Scientist: How does a small protein grip a long helical surface where greasy side chains alternate with charged and polar ones? That is the problem posed by this target, a type I restriction modification DNA specificity domain-containing protein from Enterobacterales.

The target sequence is MPTSLKQLGQIASIRSGHTLRGAITPNPEGDVRLLQIKDLDQDWQFDHKALPTVVWEQRIAPPFLEQGEIVVAARGNRNLAVVYRGEVPVVATSQFLIVSLRRQEREIVPEYLCWLLNHPMIQQWFHRSGTNIQLITKSALLDVAIPVPPLETQLQLIELQRVWQKEDELINKLQKNRHQLELGILQKLLKD

The starting 64-residue minibinder is SPDENGNYTDESNQEKAAEYFKIAYELAKVYAKSAILLVKYIKDNFGEPSEEILELAAEIVELV

The two are predicted to dock like this:
Amino acid sequence: MPTSLKQLGQIASIRSGHTLRGAITPNPEGDVRLLQIKDLDQDWQFDHKALPTVVWEQRIAPPFLEQGEIVVAARGNRNLAVVYRGEVPVVATSQFLIVSLRRQEREIVPEYLCWLLNHPMIQQWFHRSGTNIQLITKSALLDVAIPVPPLETQLQLIELQRVWQKEDELINKLQKNRHQLELGILQKLLKD
Amino acid sequence: SPDENGNYTDESNQEKAAEYFKIAYELAKVYAKSAILLVKYIKDNFGEPSEEILELAAEIVELV
Repeated sequence: MPTSLKQLGQIASIRSGHTLRGAITPNPEGDVRLLQIKDLDQDWQFDHKALPTVVWEQRIAPPFLEQGEIVVAARGNRNLAVVYRGEVPVVATSQFLIVSLRRQEREIVPEYLCWLLNHPMIQQWFHRSGTNIQLITKSALLDVAIPVPPLETQLQLIELQRVWQKEDELINKLQKNRHQLELGILQKLLKD
Repeated sequence: SPDENGNYTDESNQEKAAEYFKIAYELAKVYAKSAILLVKYIKDNFGEPSEEILELAAEIVELV
């Protein structure tokens, strides 16, 4: 089955996150959760329940993320992309670009697109356009070439990626455990 | 992990060894699942897997 190649701008729209009017003042009684780059962990996830809450004081309705939208960190050391699948309303700050698949694009799974946007081979497209890796523009992101295989292939790739992410986690955990075991063995030898 | 005084004991070392085998077993399950998924991906996208791939994948799955 053929894979089509599309520019991101053909399949999605991109908007900037919300510009804050000052420093964030966390308020436990706040009605809006804010997502900042510092809230993303190294596993390309964020704990939306742990996000700081604020009182929304603007006249416009809070521009909440919608299910399946992808937030891309436009600043910082990494251009991490994450699919929003949260159960609580979240507003992403202007540190992010927000990628929203067009409603007529039913042949692309958000998680597949997110995986691509995080892949080093795809992120090299930012450098091709002369984009600084610490700052991504809307136009650079729109120009990214996206392979669109059949939906079944996309789902297979998502499953493989999830399994291999688990592999990475277990390998790290195993190495830490083995180092501790080696210390225990040596300490026992030194005491005997 | 060491005991309450920071000492590694026979008991704490056995607990670390047990943890090693538990993590290793979980990793083997991940490789078995990955083998199944990858063989299917190859069949659907690269063409018929080689006999070597099929035999190795089957052996990996059998270990679990």

Colleague: The binder lays its first helix and the preceding loop along that surface. All structures and outcomes here are computed predictions, so real binding may differ.

Scientist: What does the first candidate, with the binder substitution N13->L, do?

Colleague: It is predicted to boost binding. Early in the first helix, N13 rests against target G184 and hydrogen-bonds to its backbone. Leucine gives up that bond but touches both G184 and K188. Glycine leaves the target helix exposed, which may suit a nonpolar partner. Elsewhere, binder K16 gains a hydrogen bond to target Q180, while binder Y8 and Y20 lose backbone hydrogen bonds. This becomes the running best.

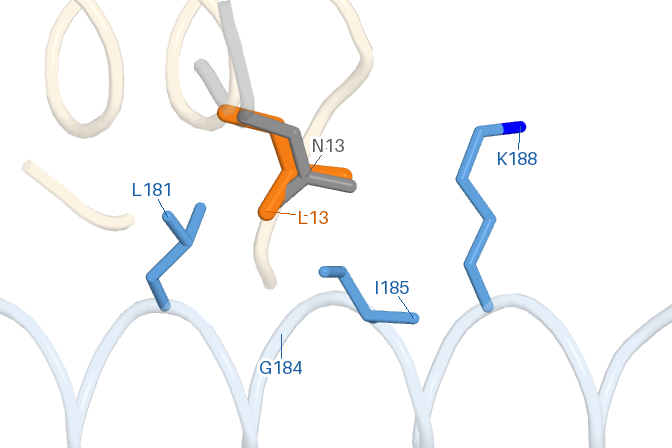
N13->L, with the old side chain gray, the new one orange, and target L181, G184, I185 and K188 blue. In every panel, a dashed line is a polar contact in that particular model; the description keeps to bonds found in a majority of the models.

Scientist: What about V30->I, midway along that helix?

Colleague: Predicted affinity is essentially unchanged. Valine already lies against target K166, E167 and L170. The slightly larger isoleucine also reaches V163, without evident benefit, so the running best keeps valine.

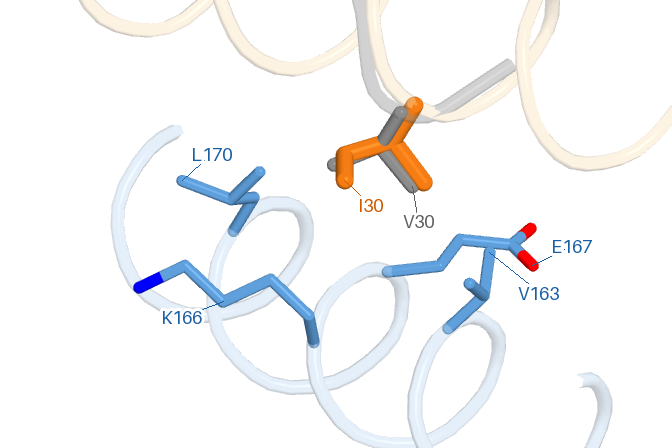
V30->I beside target V163, K166, E167 and L170.

Scientist: And exchanging aromatic rings with Y20->W?

Colleague: That is predicted to be tolerated, with no gain. Tyrosine touches target L174, and tryptophan extends to N177 and R178 as well. Farther away, binder S34 loses its hydrogen bond to target W164, so the changes may offset each other. Y20 stays.

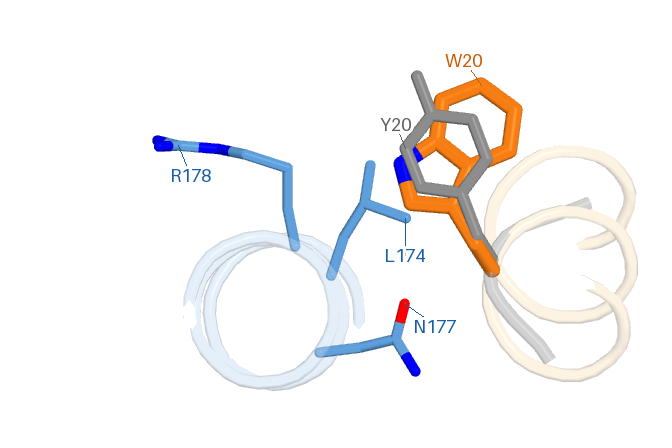
Y20->W with target L174, N177 and R178.

Scientist: How does L38->E fare?

Colleague: It brings a large predicted loss. Binder L38 sits against target L160, and with glutamate there is no reliable bound arrangement. A likely reason is the cost of pulling a charged group out of water to face a hydrocarbon side chain.

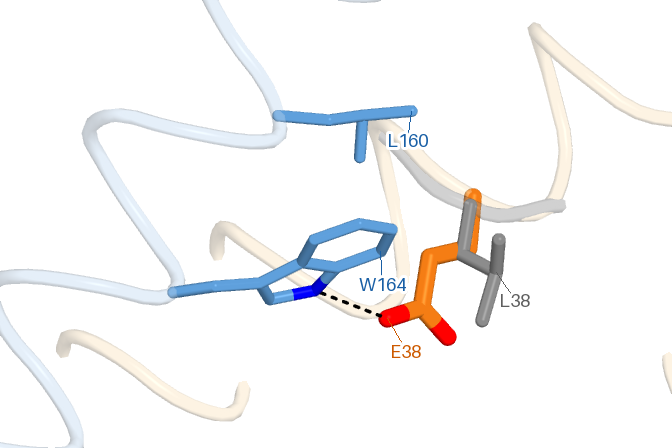
L38->E near target L160 and W164.

Scientist: Suppose a candidate combines L13->Y, L37->F and K40->R.

Colleague: Predicted affinity falls steeply. In the running best, L13 meets target G184 and K188, L37 covers target E159, L160 and V163, and K40 only grazes target Q156. The candidate cannot be placed with confidence. Bulky rings might crowd the leucine sites, but no single substitution can be blamed.

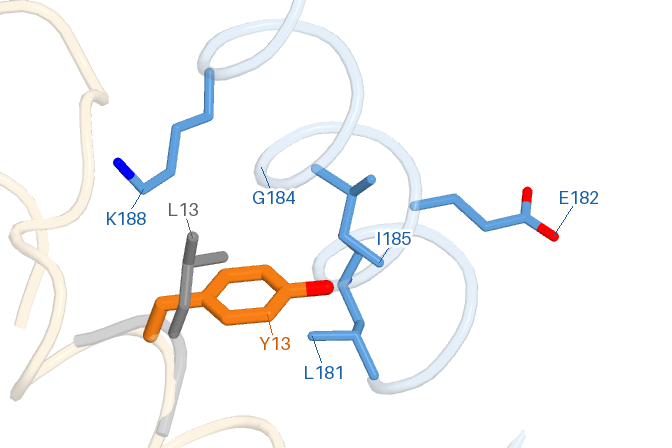
L13->Y, laid onto the earlier design's pose, among target L181, E182, G184, I185 and K188.

Scientist: What happens with Y8->S, E19->H and Y20->A together?

Colleague: They are predicted to be severely damaging. Binder Y8, in the loop, lies on target G184, Y20 meets target L174, and E19 just brushes target N177. Removing both rings plausibly strips away useful surface, although the new binding geometry is uncertain and the three effects cannot be separated.

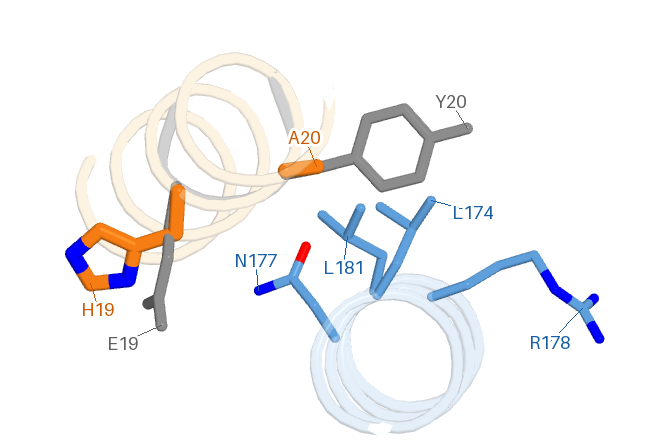
Y20->A and E19->H opposite target L174, N177, R178 and L181.

Scientist: What does L13->A do on its own?

Colleague: It is predicted to diminish binding sharply. Leucine's contacts with target G184 and K188 disappear, and alanine hardly reaches L181. Being nonpolar seems insufficient here: the side chain probably needs enough length to span the gap.

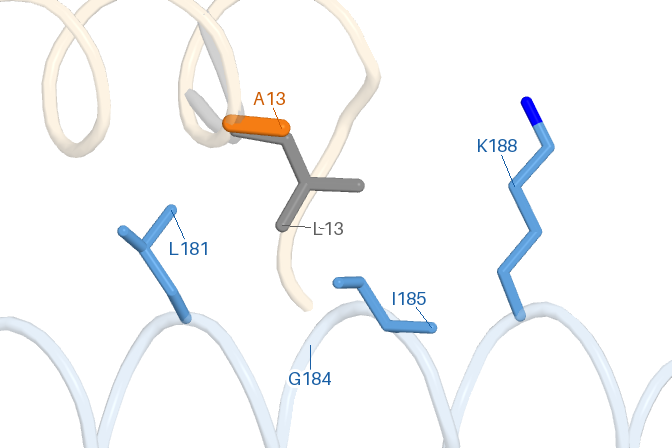
L13->A facing target L181, G184, I185 and K188.

Scientist: And N45->L, at the far end of the first helix?

Colleague: The predicted loss is large. N45 touches target M1 and hydrogen-bonds to T153 and Q156, whereas the leucine candidate has no dependable placement. Leucine is similar in size but its side chain cannot form those bonds, which suggests that the amide helps secure this end.

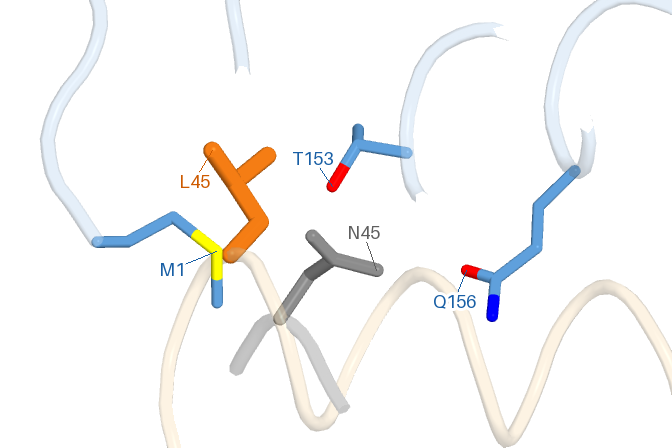
N45->L beside target M1, T153 and Q156.

Scientist: How about Y20->H, Y41->V and N45->S?

Colleague: Predicted affinity falls. Histidine keeps target L174 and adds R178. Binder Y41 spans target T153, Q156, L157 and L160, but valine retains only Q156 and L157. Serine loses the hydrogen bonds of N45 and merely skims T153. Elsewhere, binder K33 gains a salt bridge to target E159, and binder S34 replaces Y31 in bonding to target E167. The shorter side chains at 41 and 45 may explain the result, though neither is isolated.

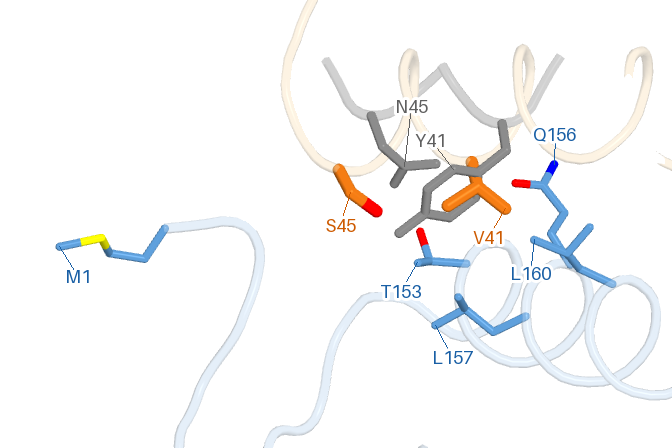
Y41->V and N45->S with target M1, T153, Q156, L157 and L160.

Scientist: What comes of V30->P?

Colleague: It is predicted to be highly damaging. Valine's contacts with target K166, E167 and L170 give way to a complex too uncertain to read. Proline lacks the backbone amide hydrogen that a helix relies on, so it probably distorts the middle of the binding helix.

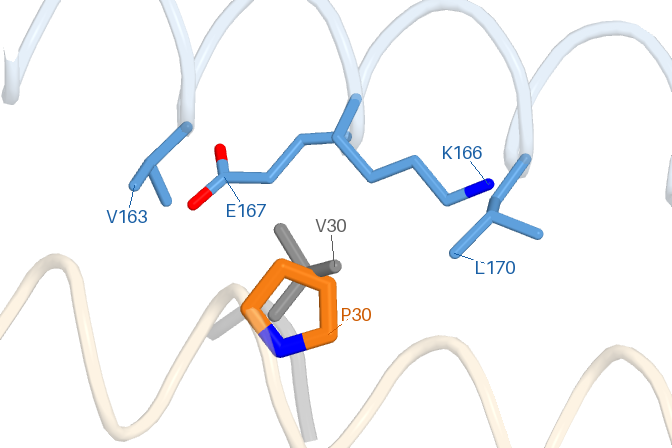
V30->P opposite target V163, K166, E167 and L170.

Scientist: And the substitution L37->E?

Colleague: Predicted affinity falls a long way. Glutamate still touches target E159 and L160, but loses V163 and puts its negative charge near that of E159. Repulsion and poorer nonpolar contact are both plausible causes. Target E167 also switches its hydrogen bond from binder Y31 to S34.

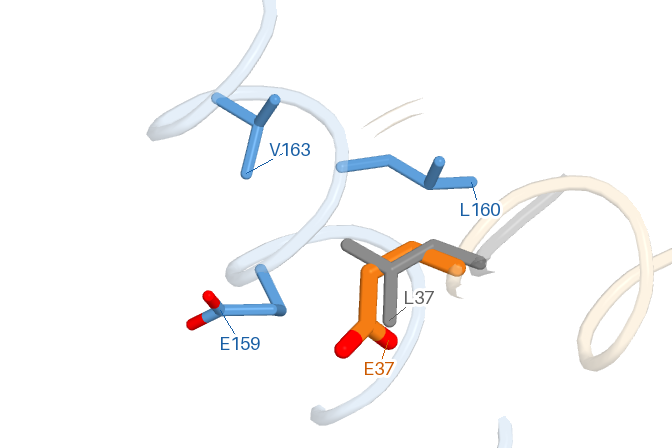
L37->E next to target E159, L160 and V163.

Scientist: What does S34->W do?

Colleague: It is predicted to diminish binding greatly. Serine hydrogen-bonds to target W164, while tryptophan leans against it instead. Distant contacts shift too: binder L13 reaches target I185, and the backbone bond to target N177 passes from binder K16 to Y20. The large ring may nudge the helix out of position, but the contacts alone do not explain so big an effect.

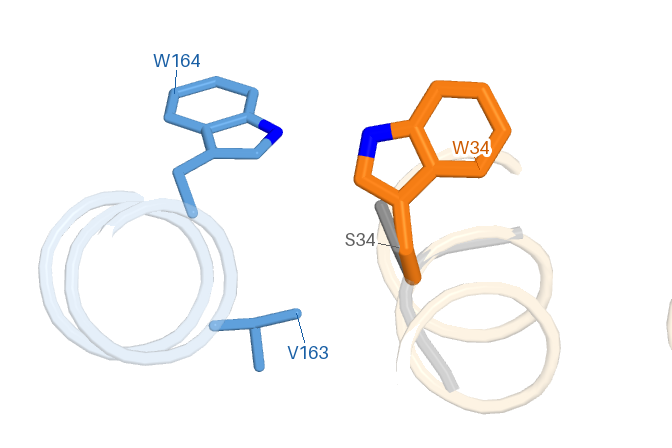
S34->W beside target V163 and W164.

Scientist: What about K16->L, about a turn along from position 13?

Colleague: That gives a predicted gain. Leucine keeps the backbone hydrogen bond to target N177 and the packing against Q180 and L181, without carrying a charge beside L181, which may be the advantage. Lysine's hydrogen bond to Q180 goes, but binder Y8 now bonds to Q180 and, through its backbone, to target Q187. The running best now carries N13->L and K16->L.

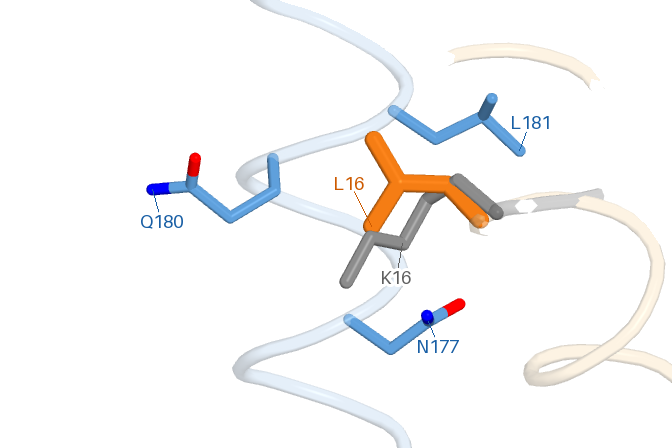
K16->L with target N177, Q180 and L181.

Scientist: How does L13->I compare with that?

Colleague: Predicted affinity holds about level. Isoleucine meets target G184 and K188 just as leucine does, suggesting that size and nonpolar character matter more here than where the side chain branches. L13 is retained.

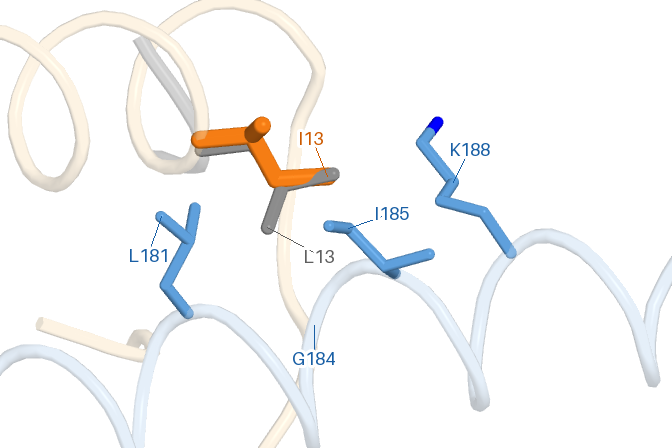
L13->I among target L181, G184, I185 and K188.

Scientist: And a positive charge, with L37->K?

Colleague: It is predicted to diminish binding. Lysine keeps the contacts with target E159 and L160, adds V163 and even forms a salt bridge with E159. However, binder K33 loses target V163, and binder S34 moves its hydrogen bond from target W164 to E167, which binder Y31 releases. Since both charges fare worse than leucine, nonpolar cover for L160 probably matters more than charge pairing.

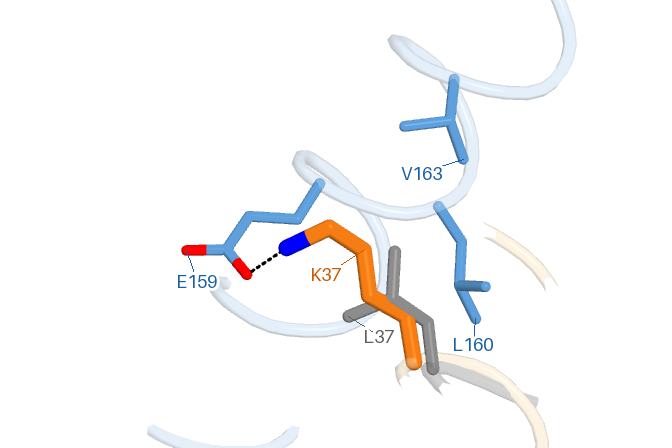
L37->K facing target E159, L160 and V163.

Scientist: What of a candidate with S34->L, F46->L and L63->A?

Colleague: The combination is predicted to be advantageous. L34 trades serine's hydrogen bond for packing against target V163 and W164, perhaps fitting where tryptophan is too bulky. Position 46 in the first helix and position 63 in the second make no consistent target contact before or after. Binder K33 gains a salt bridge to target E159, Y20 replaces E19 against target N177, and V30 loses target K166. L34 is the most direct explanation, but cannot take sole credit. All three join the running best.

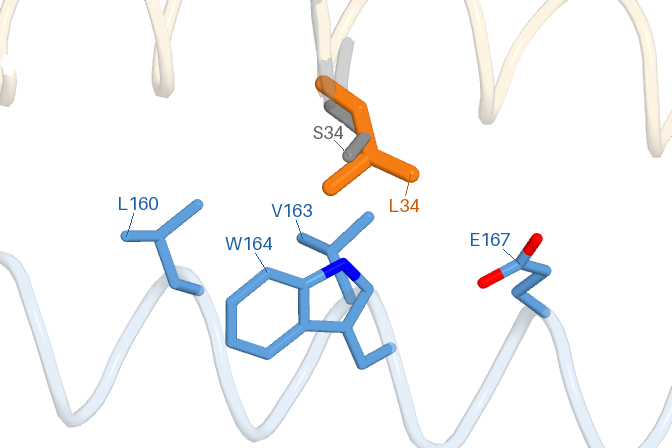
S34->L near target L160, V163, W164 and E167.

Scientist: And L13->I, I23->L and A28->K together?

Colleague: They are predicted to be tolerated, with little net change. I13 preserves the contacts with target G184 and K188. L23 keeps target K173 and L174 but loses L170, and binder position 28 has no lasting target contact as either residue. These conservative or off-interface substitutions are not carried forward.

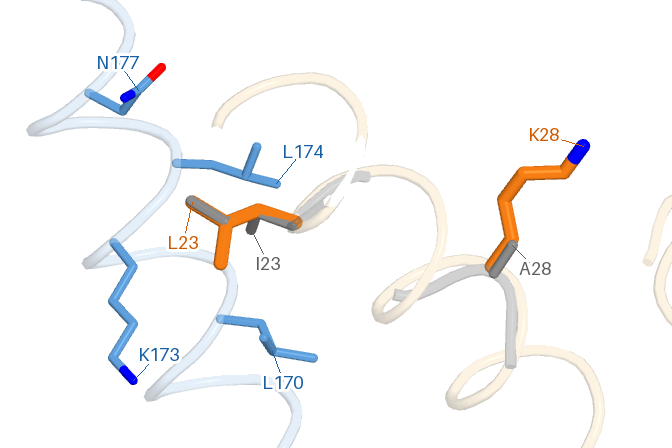
I23->L and A28->K with target L170, K173, L174 and N177.

Scientist: Which candidate is best overall?

Colleague: The one carrying N13->L, K16->L, S34->L, F46->L and L63->A. It shows a large predicted gain over the start, and its interface is modelled with confidence.

Its sequence is SPDENGNYTDESLQELAAEYFKIAYELAKVYAKLAILLVKYIKDNLGEPSEEILELAAEIVEAV

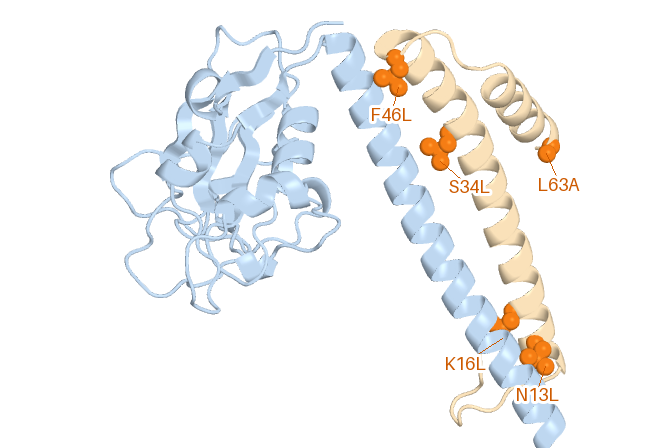
The whole final complex, with the target pale blue, the binder pale orange, and side chains that differ from the start as orange spheres.

Scientist: So what does this target want from a binder?

Colleague: The predictions favor an unbroken helix with medium-sized nonpolar side chains along its contact face. That means leucine or isoleucine at 13 over target G184, leucine at 16 against target Q180 and L181, and leucines at 37 and 38 around target L160. Leucine at 34 also appears to suit target V163 and W164, though that evidence comes from a combination. Binder I23, L27 and V30 fill the middle, and position 20 accepts tyrosine or tryptophan.

Aromatic and polar groups hold the ends. At one, binder Y8 lies across target Q180, L183, G184 and Q187, while binder D10 pairs with target K188. At the other, binder Y41 provides a broad ring, and N45 hydrogen-bonds to target T153 and Q156.

The predictions argue against alanine at 13, proline at 30, tryptophan at 34, either charge at 37, glutamate at 38 and leucine at 45. An added contact or salt bridge does not by itself raise predicted affinity; they favor side chains whose size and polarity match the patch they face.